# Reshaping a minibinder against a blue-light sensor

The starting design is an 81-residue minibinder that lays its helix across an Acinetobacter protein of the BLUF family (sensors of blue light using FAD).

Target sequence: MQQFSYASVSTADASRLLIDVREILNEARHFNFEHKISGALYYADGHYFQCLEGDETTLDILLQKLHKDKRHHQIRLFQRKNIEKKQFQEWSMKFVGRQSPVKQALIDMGFSQFTPTQFTQDQADYLIRFLTRAQDTDFNELQRNAV

Starting binder: MIKLTLRLDEKKSGKFTATIKADIKTEEDLNDALDLLAFATNSFEKYAKKEKIKNMEGVVIKEGNKLTIKIGDKTKEFIIQ

This is the structural model for those sequences.
């Protein structure tokens, strides 16, 4: 079972960005569910970062689709890893918000803006650890802290 | 105002889909909409999985600091600080 991550630059202008992200999420959750892929996606500052986990053959098919997707470009692939256990098992696609622990990870790495196309492999691996720890909020927990 | 409709339908080959309507005038409005999309879709998927729900529709509305969540007949409102 493999894991890989990639960074890319969104092609959307301000009027298309929300539409593109919604479409990407809906399509990714659909494909990943059907093909037993788990993953996480983060967007900030015109850039995407995505981590994907699944069978090698299925990940190869997905990578071909990613290269043909016109909603992003300047794709930077990080090293594939063999893994024994998924980190995003519960998620077809976890979409991590910009106001999460990832913001602190960027500061720690010395980035003032999210430019993952410039990351080293170690920086990509560091970011993945923060994606796994991004808050999962139960609706009932919101009730406890409302107001 | 940001309104999301989230739908889980077992018969369509996706886990669930979201639609979003948002009044975007500034970059901050866009970022708020993206953050709400993240929160709502993650929370909805996790809730459906935990409760083993196969067909569900939810609505999330954010108006300033007020968050309204409706799932089935349940409606809850929150003030986000």
């Amino acid at each position: 079972m493999q894991q890989f991550s990639y960074a890319s630059v969104s092609t959307a202008d301000a009027s298309r960005l929300l539409i593109d992200v919604r479409e990407i999420l809906n399509e990714a959750r659909h494909f990943n569910f059907e093909h037993k892929i788990s993953g996480a996606l983060y967007y900030a500052d015109g850039h995407y970062f995505q981590c994907l986990e699944g069978d090698e053959t299925t990940l190869d098919i997905l990578l071909q689709k990613l290269h043909k997707d016109k909603r992003h470009h300047q794709i930077r692939l990080f090293q594939r890893k063999n893994i024994e256990k998924k980190q995003f098992q519960e998620w077809s696609m976890k979409f991590v918000g910009r106001q999460s622990p990832v913001k602190q990870a960027l500061i720690d790495m010395g980035f003032s803006q999210f430019t993952p196309t410039q990351f080293t492999q170690d920086q990509a691996d560091y970011l993945i650890r923060f994606l796994t720890r991004a808050q999962d909020t139960d609706f009932n927990e919101l009730q406890r802290n409302a107001v | 105002m940001i309104k999301l409709t989230l739908r889980l339908d077992e018969k369509k080959s996706g886990k669930f889909t979201a639609t979003i309507k948002a009044d975007i005038k500034t970059e901050e409005d866009l970022n708020d909409a993206l953050d709400l999309l993240a929160f709502a879709t993650n929370s909805f998927e996790k809730y459906a999985k935990k409760e083993k729900i196969k067909n569900m529709e939810g609505v999330v509305i954010k108006e300033g600091n007020k968050l309204t969540i409706k799932i089935g007949d349940k409606t809850k409102e929150f003030i986000i600080q």

The binder's helix sets Leu30, Leu34, Leu37 and Ala38 against a hydrophobic patch that includes the target's Leu17, Leu18, Val21, Leu25 and Phe95. On either side, its polar residues meet target Arg98 and Arg29. The binder's second strand and the loop before it follow a target helix, while its fourth and fifth strands meet the target's C-terminal stretch, from Phe139 onward.

All structures and binding outcomes here are predictions, with no measurements behind them. Each step alters the running best, initially the starting design, and its changes are carried forward only if it comes out ahead.

## The fourth strand and the helix's polar contacts

Step 1 is L67V, in the fourth strand, where the binder's Leu67 just grazes target Leu142. Computed binding is essentially unchanged, so leucine stays. The shorter valine has no consistent contact with the target, suggesting that the original touch contributes little.

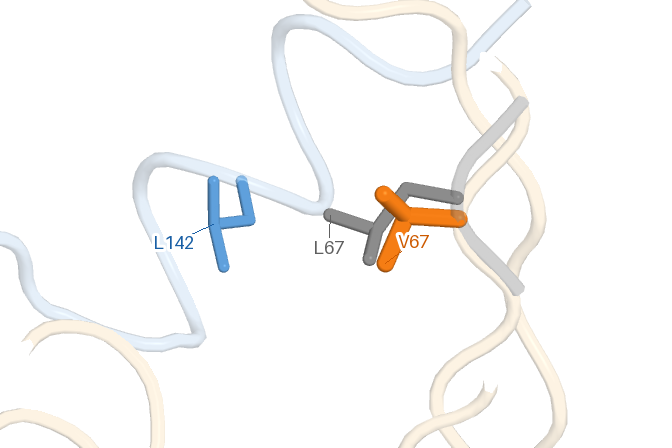
L67V beside target Leu142, with the old side chain in gray, the new one in orange and the target in blue. Here and below, any dashes link polar atoms that lie close in one sampled model; some don't hold up in repeat predictions, and the text doesn't count them.

Step 2 is E45R/K76R. The binder's Glu45, on the helix, forms a salt bridge with target Arg29, and its Lys76, on the fifth strand, brushes target Asn140 and Gln143. Predicted binding is far weaker, and the binder cannot be placed reliably. Putting a positive charge opposite the target's arginine is the likeliest cause, though the two changes are not separated.

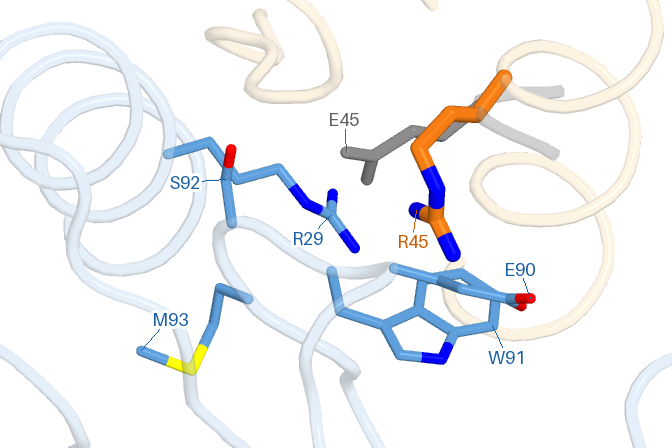
E45R, laid onto the earlier pose, with target Arg29, Glu90, Trp91 and Ser92.

Step 3 makes T41Y, mid-helix, where the threonine lies against target Arg29 and hydrogen-bonds to it. The variant is predicted to bind worse. Tyrosine reaches target Leu25 and Asn26 and still meets Arg29, but the binder's Phe16 and Asn42 lose their contacts with that arginine. The ring probably disturbs more than it adds.

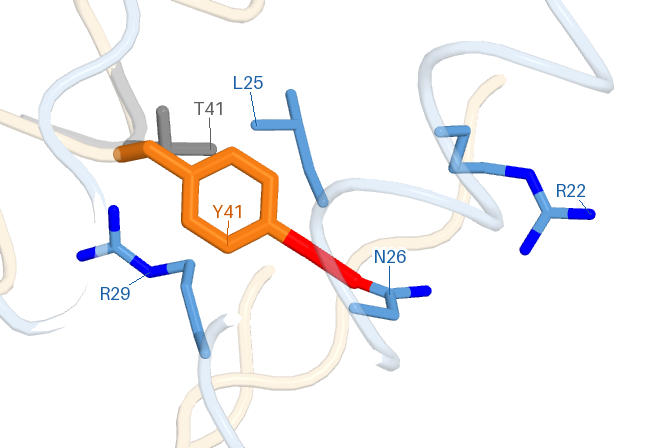
T41Y among target Arg22, Leu25, Asn26 and Arg29.

Step 4, D32E/A33V, falls early in the helix, where the aspartate pairs with target Arg98 and the alanine rests on target Leu18. Computed binding goes down sharply, and no dependable pose emerges. Both changes look conservative, but both add bulk, so there may be little spare room here.

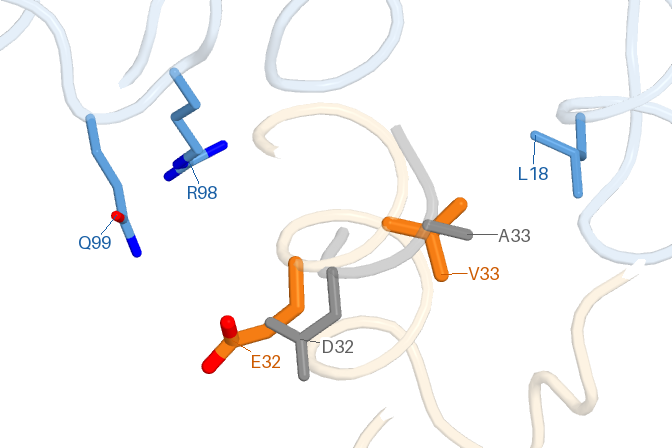
D32E/A33V near target Leu18, Arg98 and Gln99.

## The second strand and its neighbors

Step 5 is K15V/F16Y, where the binder's loop enters its second strand. The lysine skims target His30, and the phenylalanine leans on target Arg29. This design is predicted to bind more tightly and becomes the running best. The binder's Val15 now lies against target His30 and Phe33, its Tyr16 lightly touches target Asn26, and its Lys12 gains a salt bridge to target Glu34. A compact nonpolar group plausibly suits those two rings, but the credit belongs to the pair of changes.

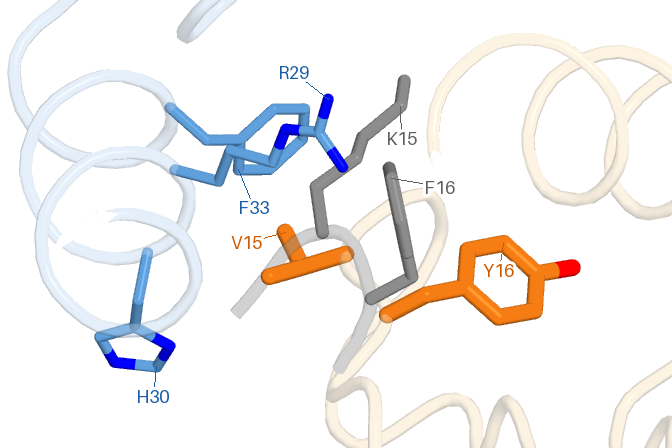
K15V/F16Y with target Arg29, His30 and Phe33.

Step 6 combines I20E/E28R/N42H/I79F. The binder's Ile20, on the second strand, sits on target Leu18 and Arg22. Its Asn42, on the helix, touches target Trp91 and hydrogen-bonds to Arg29 and the Phe95 backbone. Its Glu28 has no regular partner at this point, and its Ile79 grazes target Val147.

Predicted binding stays about level, and nothing is kept. The new glutamate forms a salt bridge with target Arg22, while the histidine keeps target Trp91 and bonds instead to the Asp136 backbone. The binder's Val15 loses its contacts. Gains and losses may be cancelling.

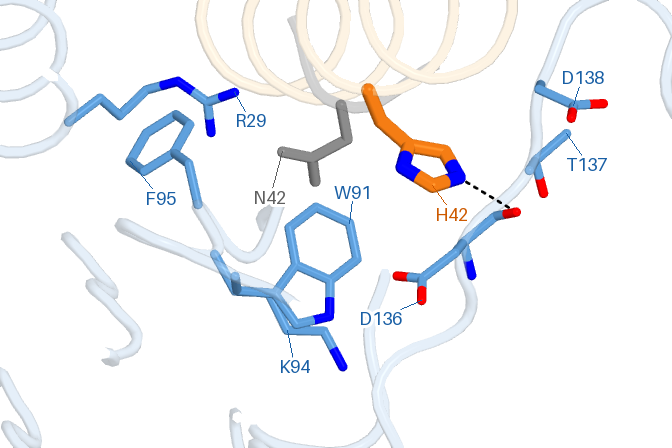
N42H with target Arg29, Trp91, Phe95 and Asp136.

## The hydrophobic center

Step 7 is A22I/L34T. The alanine, on the second strand, only just reaches target Leu18, whereas the helix leucine nestles among target Leu17, Leu18, Val21 and Tyr43. The result is far inferior by the score. Isoleucine does settle onto target Leu18, but threonine makes only glancing contacts. The likely problem is a small polar side chain leaving a greasy pocket underfilled, although crowding by the isoleucine could contribute.

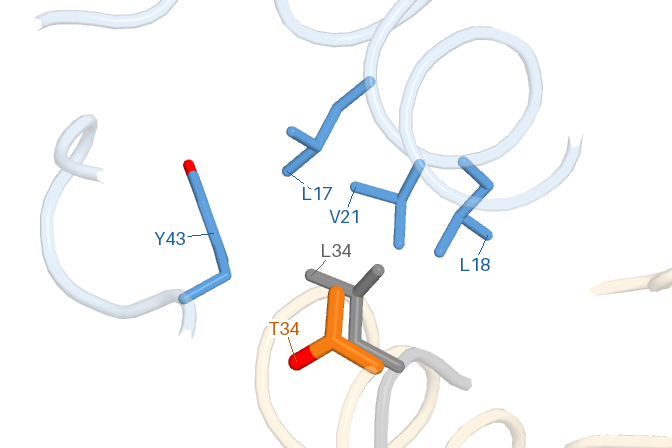
L34T among target Leu17, Leu18, Val21 and Tyr43.

Step 8, F39V, replaces a helix phenylalanine that lies on target Thr137 and Leu142. Computed binding hardly moves, and the running best stands. Valine retains only a faint touch on target Thr137, while other contacts appear, including one between that threonine and the binder's Ile69. The ring seems dispensable.

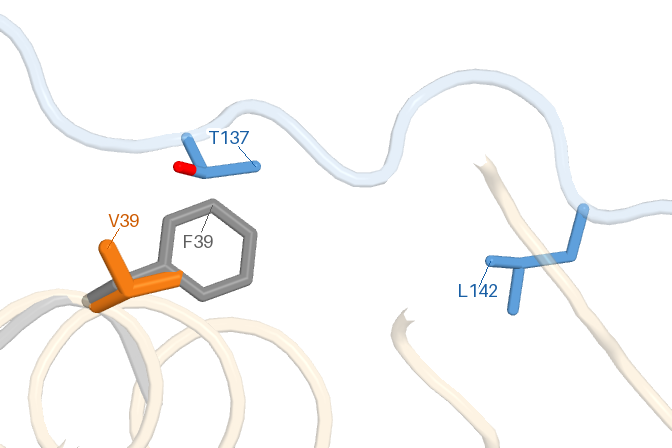
F39V beside target Thr137 and Leu142.

Step 9 is A38Q/F78L. The helix alanine faces target Phe95, and the fifth-strand phenylalanine contacts target Leu142 and Asn145. The pair is predicted to bind more weakly. Glutamine extends along target Phe95, Val96 and Gly97, the leucine finds no lasting contact, and the binder's Asp35 loses its hydrogen bond to the target's Arg98 backbone. Either crowding under the helix or the missing ring could be responsible.

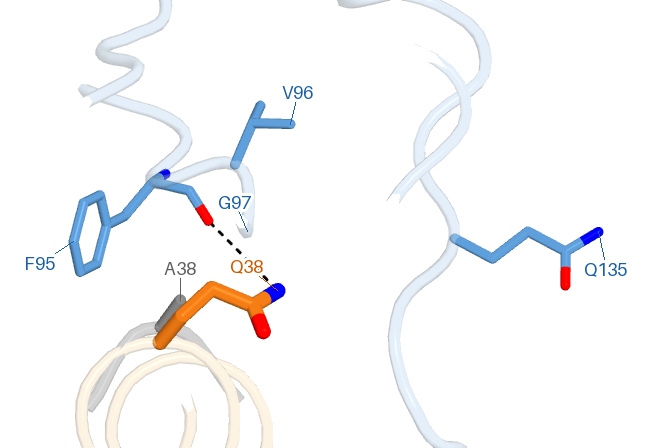
A38Q with target Phe95, Val96, Gly97 and Gln135.

Step 10, A38D/N42Q, changes that same alanine and the asparagine that links target Arg29 to the Phe95 backbone. Computed binding falls steeply, leaving no trustworthy placement. Burying a carboxylate against an aromatic ring should be costly, and a longer amide may miss the asparagine's hydrogen bonds.

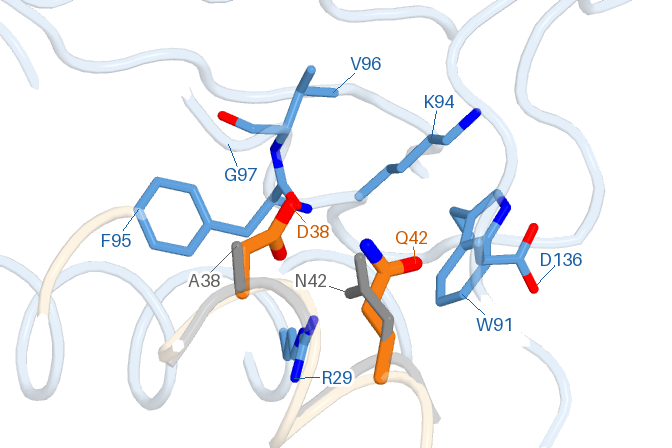
A38D/N42Q, laid onto the earlier pose, with target Arg29, Trp91 and Phe95.

Step 11 brings E10K/I20F/L30K/I71F. The binder's Glu10, in the loop, has no consistent target contact. Its Ile20 meets target Leu18 and Arg22, its Leu30 meets target Ala14 and Leu17, and its Ile71, on the fourth strand, meets target Phe139.

The combination is predicted to bind much worse. The binder's Phe20 and Lys30 keep the old partners, but neither its Lys10 nor its Phe71 engages the target. A charge on the hydrophobic patch and lost packing on target Phe139 are both reasonable suspects.

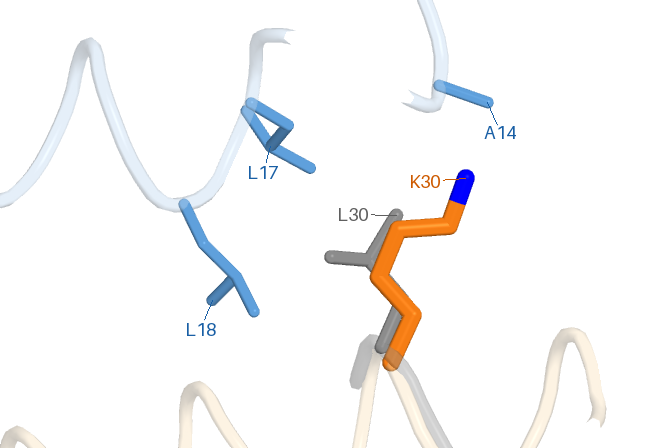
L30K near target Ala14, Leu17 and Leu18.

## The target's C-terminal stretch and the binder's loop

Step 12 is S43L, at a helix serine that hydrogen-bonds to the backbone of target Thr137. Computed binding goes up, and the change is carried forward. Leucine gives up that bond but lies against target Thr137, Asp138 and Phe139, and the binder's Lys76 gains contacts with target Leu142. Covering this surface appears to be worth more than the polar bond, even though the binder's Phe39 loses its packing.

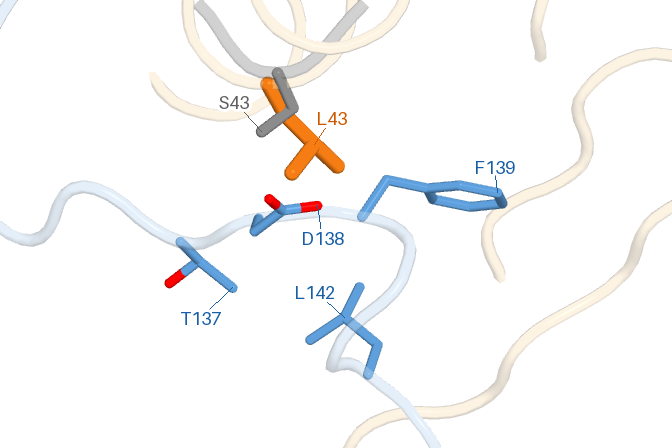
S43L with target Thr137, Asp138, Phe139 and Leu142.

Step 13 makes K12R in the loop, where the lysine rests on target His30 and pairs with Glu34. Predicted binding is stronger, making this the running best. Arginine keeps target His30 and trades the salt bridge for a hydrogen bond to the target's Asn26 backbone. Its flat guanidinium group may be well suited to lying against a ring while donating to a carbonyl.

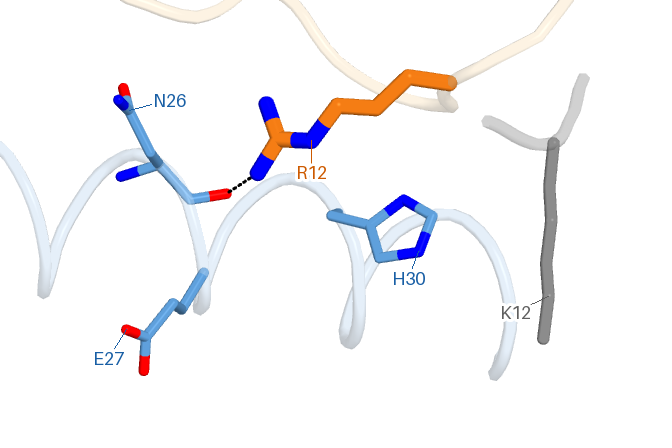
K12R, with the old binder laid onto the new pose, beside target Asn26, Glu27 and His30.

Step 14, R12Y/E77F, replaces that arginine, held at target Asn26 and His30, and a fifth-strand glutamate that brushes target Asn145 and Val147. By the score, the variant is greatly inferior. Tyrosine scarcely reaches target His30, phenylalanine only skims target Ala146, and the binder's Asn42 loses its bond to target Arg29. Losing the loop's hydrogen bond may matter, though this step does not isolate it.

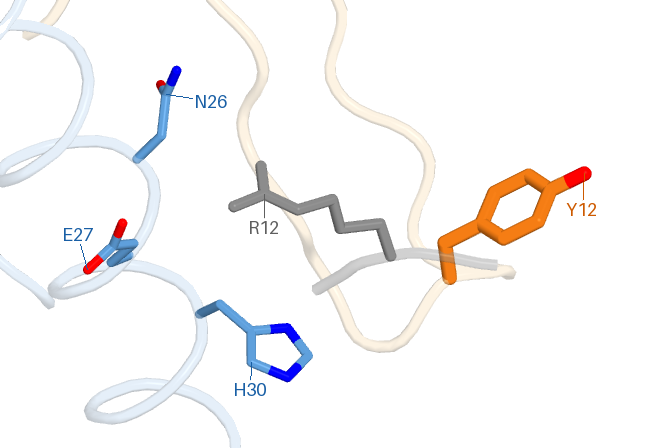
R12Y beside target Asn26, Glu27 and His30.

Step 15 is I79E, at a fifth-strand isoleucine that by now has no regular target contact. Computed binding drops a long way. Glutamate finds no partner either, and the binder's Phe39 and Lys76 lose their packing on target Thr137 and Gln143, respectively. The contacts do not explain so large an effect; perhaps the strand needs isoleucine to hold its shape.

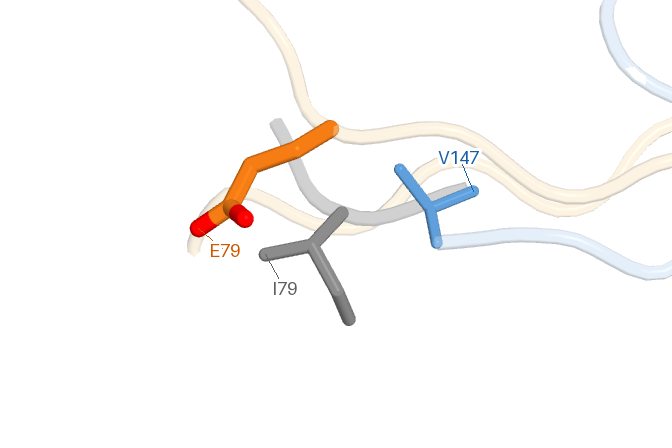
I79E, with the old binder laid onto the new pose, near target Val147.

Step 16, R12W, changes only the loop arginine that meets target His30 and the Asn26 backbone. The design is predicted to bind far more weakly. Tryptophan still lies on target His30 but makes no bond to Asn26. Together with the lysine and tyrosine variants, this suggests that packing alone is insufficient and that a long, positively charged donor fits best.

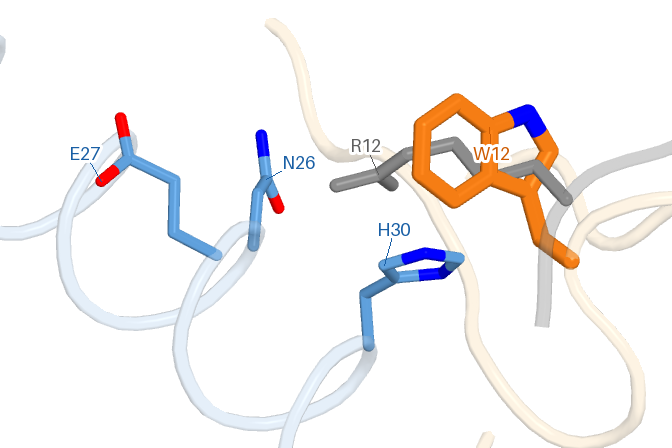
R12W beside target Asn26, Glu27 and His30.

## Along the helix and its flanking strands

Step 17 is N42L/K46H/K76I/E77L. On the helix, the asparagine bonds to target Arg29 and Phe95, and the binder's Lys46 pairs with target Asp136. On the fifth strand, the binder's Lys76 bonds to the target's Phe139 backbone and touches Leu142 and Gln143, while the glutamate grazes the target's tail.

Predicted binding is much weaker, with no credible pose. Removing so many polar links at once is the probable cause, but no single change can be blamed.

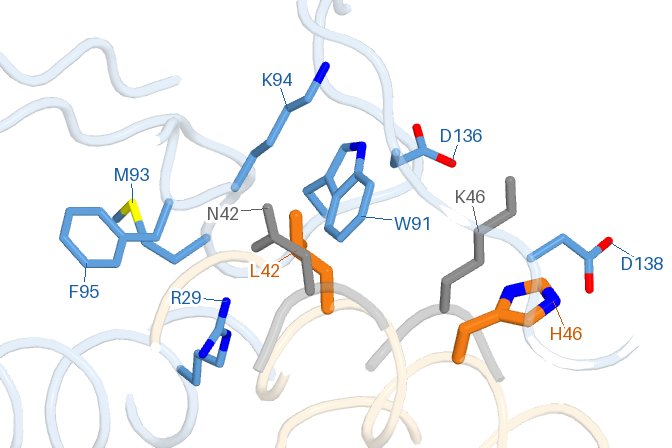
N42L/K46H, laid onto the earlier pose, with target Arg29, Trp91, Phe95 and Asp136.

Step 18 is D35A/E45Q/Y47I/I69V. The aspartate holds target Arg98 by both side chain and backbone, and the glutamate engages target Arg29, Trp91 and Ser92. The helix tyrosine and fourth-strand isoleucine both contact target Phe139.

Computed binding goes down heavily, and the binder's position becomes uncertain. Presumably it cannot afford to lose salt bridges on both sides of the hydrophobic patch while also thinning the packing around target Phe139.

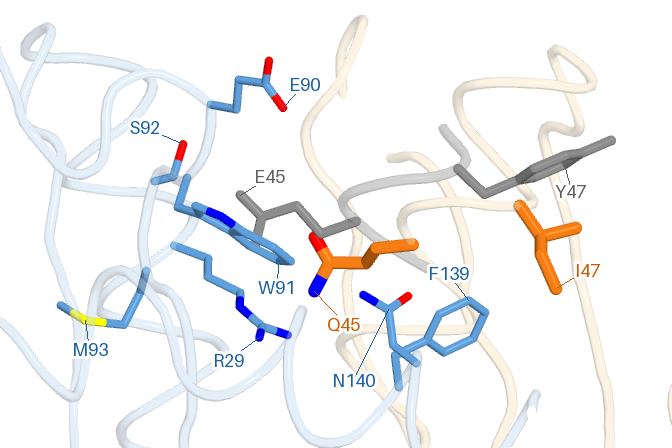
E45Q/Y47I with target Arg29, Trp91, Ser92 and Phe139.

Step 19 is A18N/T41S/L43M/I80L. The second-strand alanine lightly touches target Arg22, the threonine bonds to target Arg29, and the leucine covers target Thr137 and Phe139. The isoleucine, near the binder's C terminus, has no consistent contact.

This variant is predicted to bind better and becomes the running best. The binder's Asn18 makes a backbone hydrogen bond with target Arg22, serine and methionine preserve their predecessors' contacts, and its Leu80 remains unengaged. The added bond or a subtly better fit could account for the gain, but the changes are not tested separately.

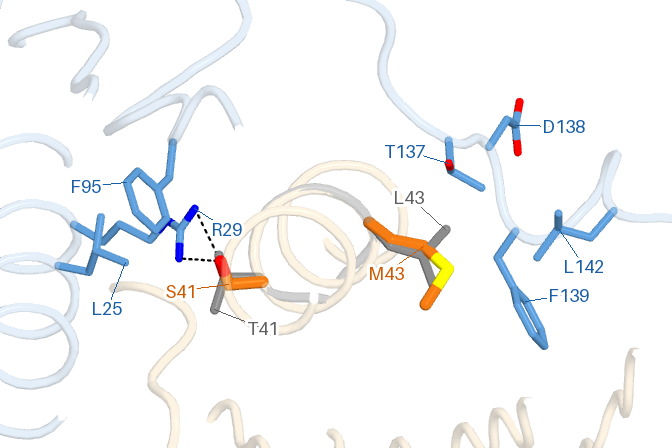
T41S/L43M with target Leu25, Arg29, Thr137 and Phe139.

## The whole interface

The best design overall comes from step 19 and carries K12R/K15V/F16Y/A18N/T41S/S43M/I80L. Its predicted binding is far stronger than the starting design's, and its interface is modelled with confidence.

Final binder: MIKLTLRLDEKRSGVYTNTIKADIKTEEDLNDALDLLAFASNMFEKYAKKEKIKNMEGVVIKEGNKLTIKIGDKTKEFILQ

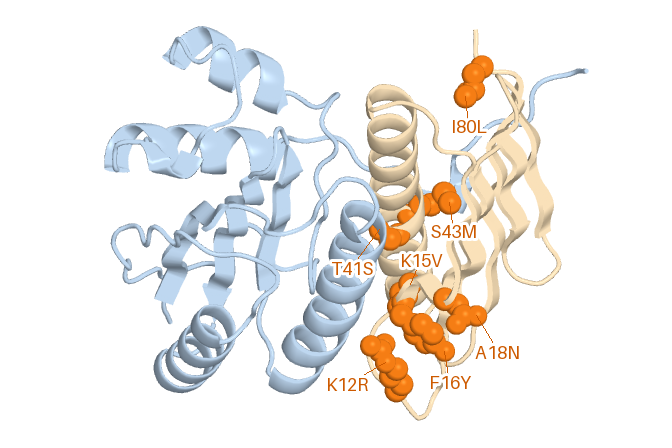
The final complex, with the target in pale blue, the binder in pale orange and side chains that differ from the start as orange spheres.

The predictions favor a binder helix with a nonpolar center: Leu30, Leu34 and Leu37 on the target's hydrophobic patch, and small residues at binder positions 33 and 38, facing target Leu18 and Phe95. Around it they favor complementary polar groups, with the binder's Asp32 and Asp35 at target Arg98, its Ser41, Asn42 and Glu45 at target Arg29, and its Lys46 at target Asp136. Much of this rests on grouped changes, so the pattern is firmer than any one assignment.

The clearest individual preferences are for a sizeable hydrophobic side chain at binder position 43, joining its Tyr47, Ile69 and Ile71 around target Phe139, and for arginine at binder position 12, against target Asn26 and His30. Binder positions 39 and 67 tolerate valine.

The predictions argue against aromatic bulk at binder positions 12 and 41 and glutamate at 79. More tentatively, they disfavor polar or charged groups in the hydrophobic center and the removal or reversal of the acids facing the target's arginines.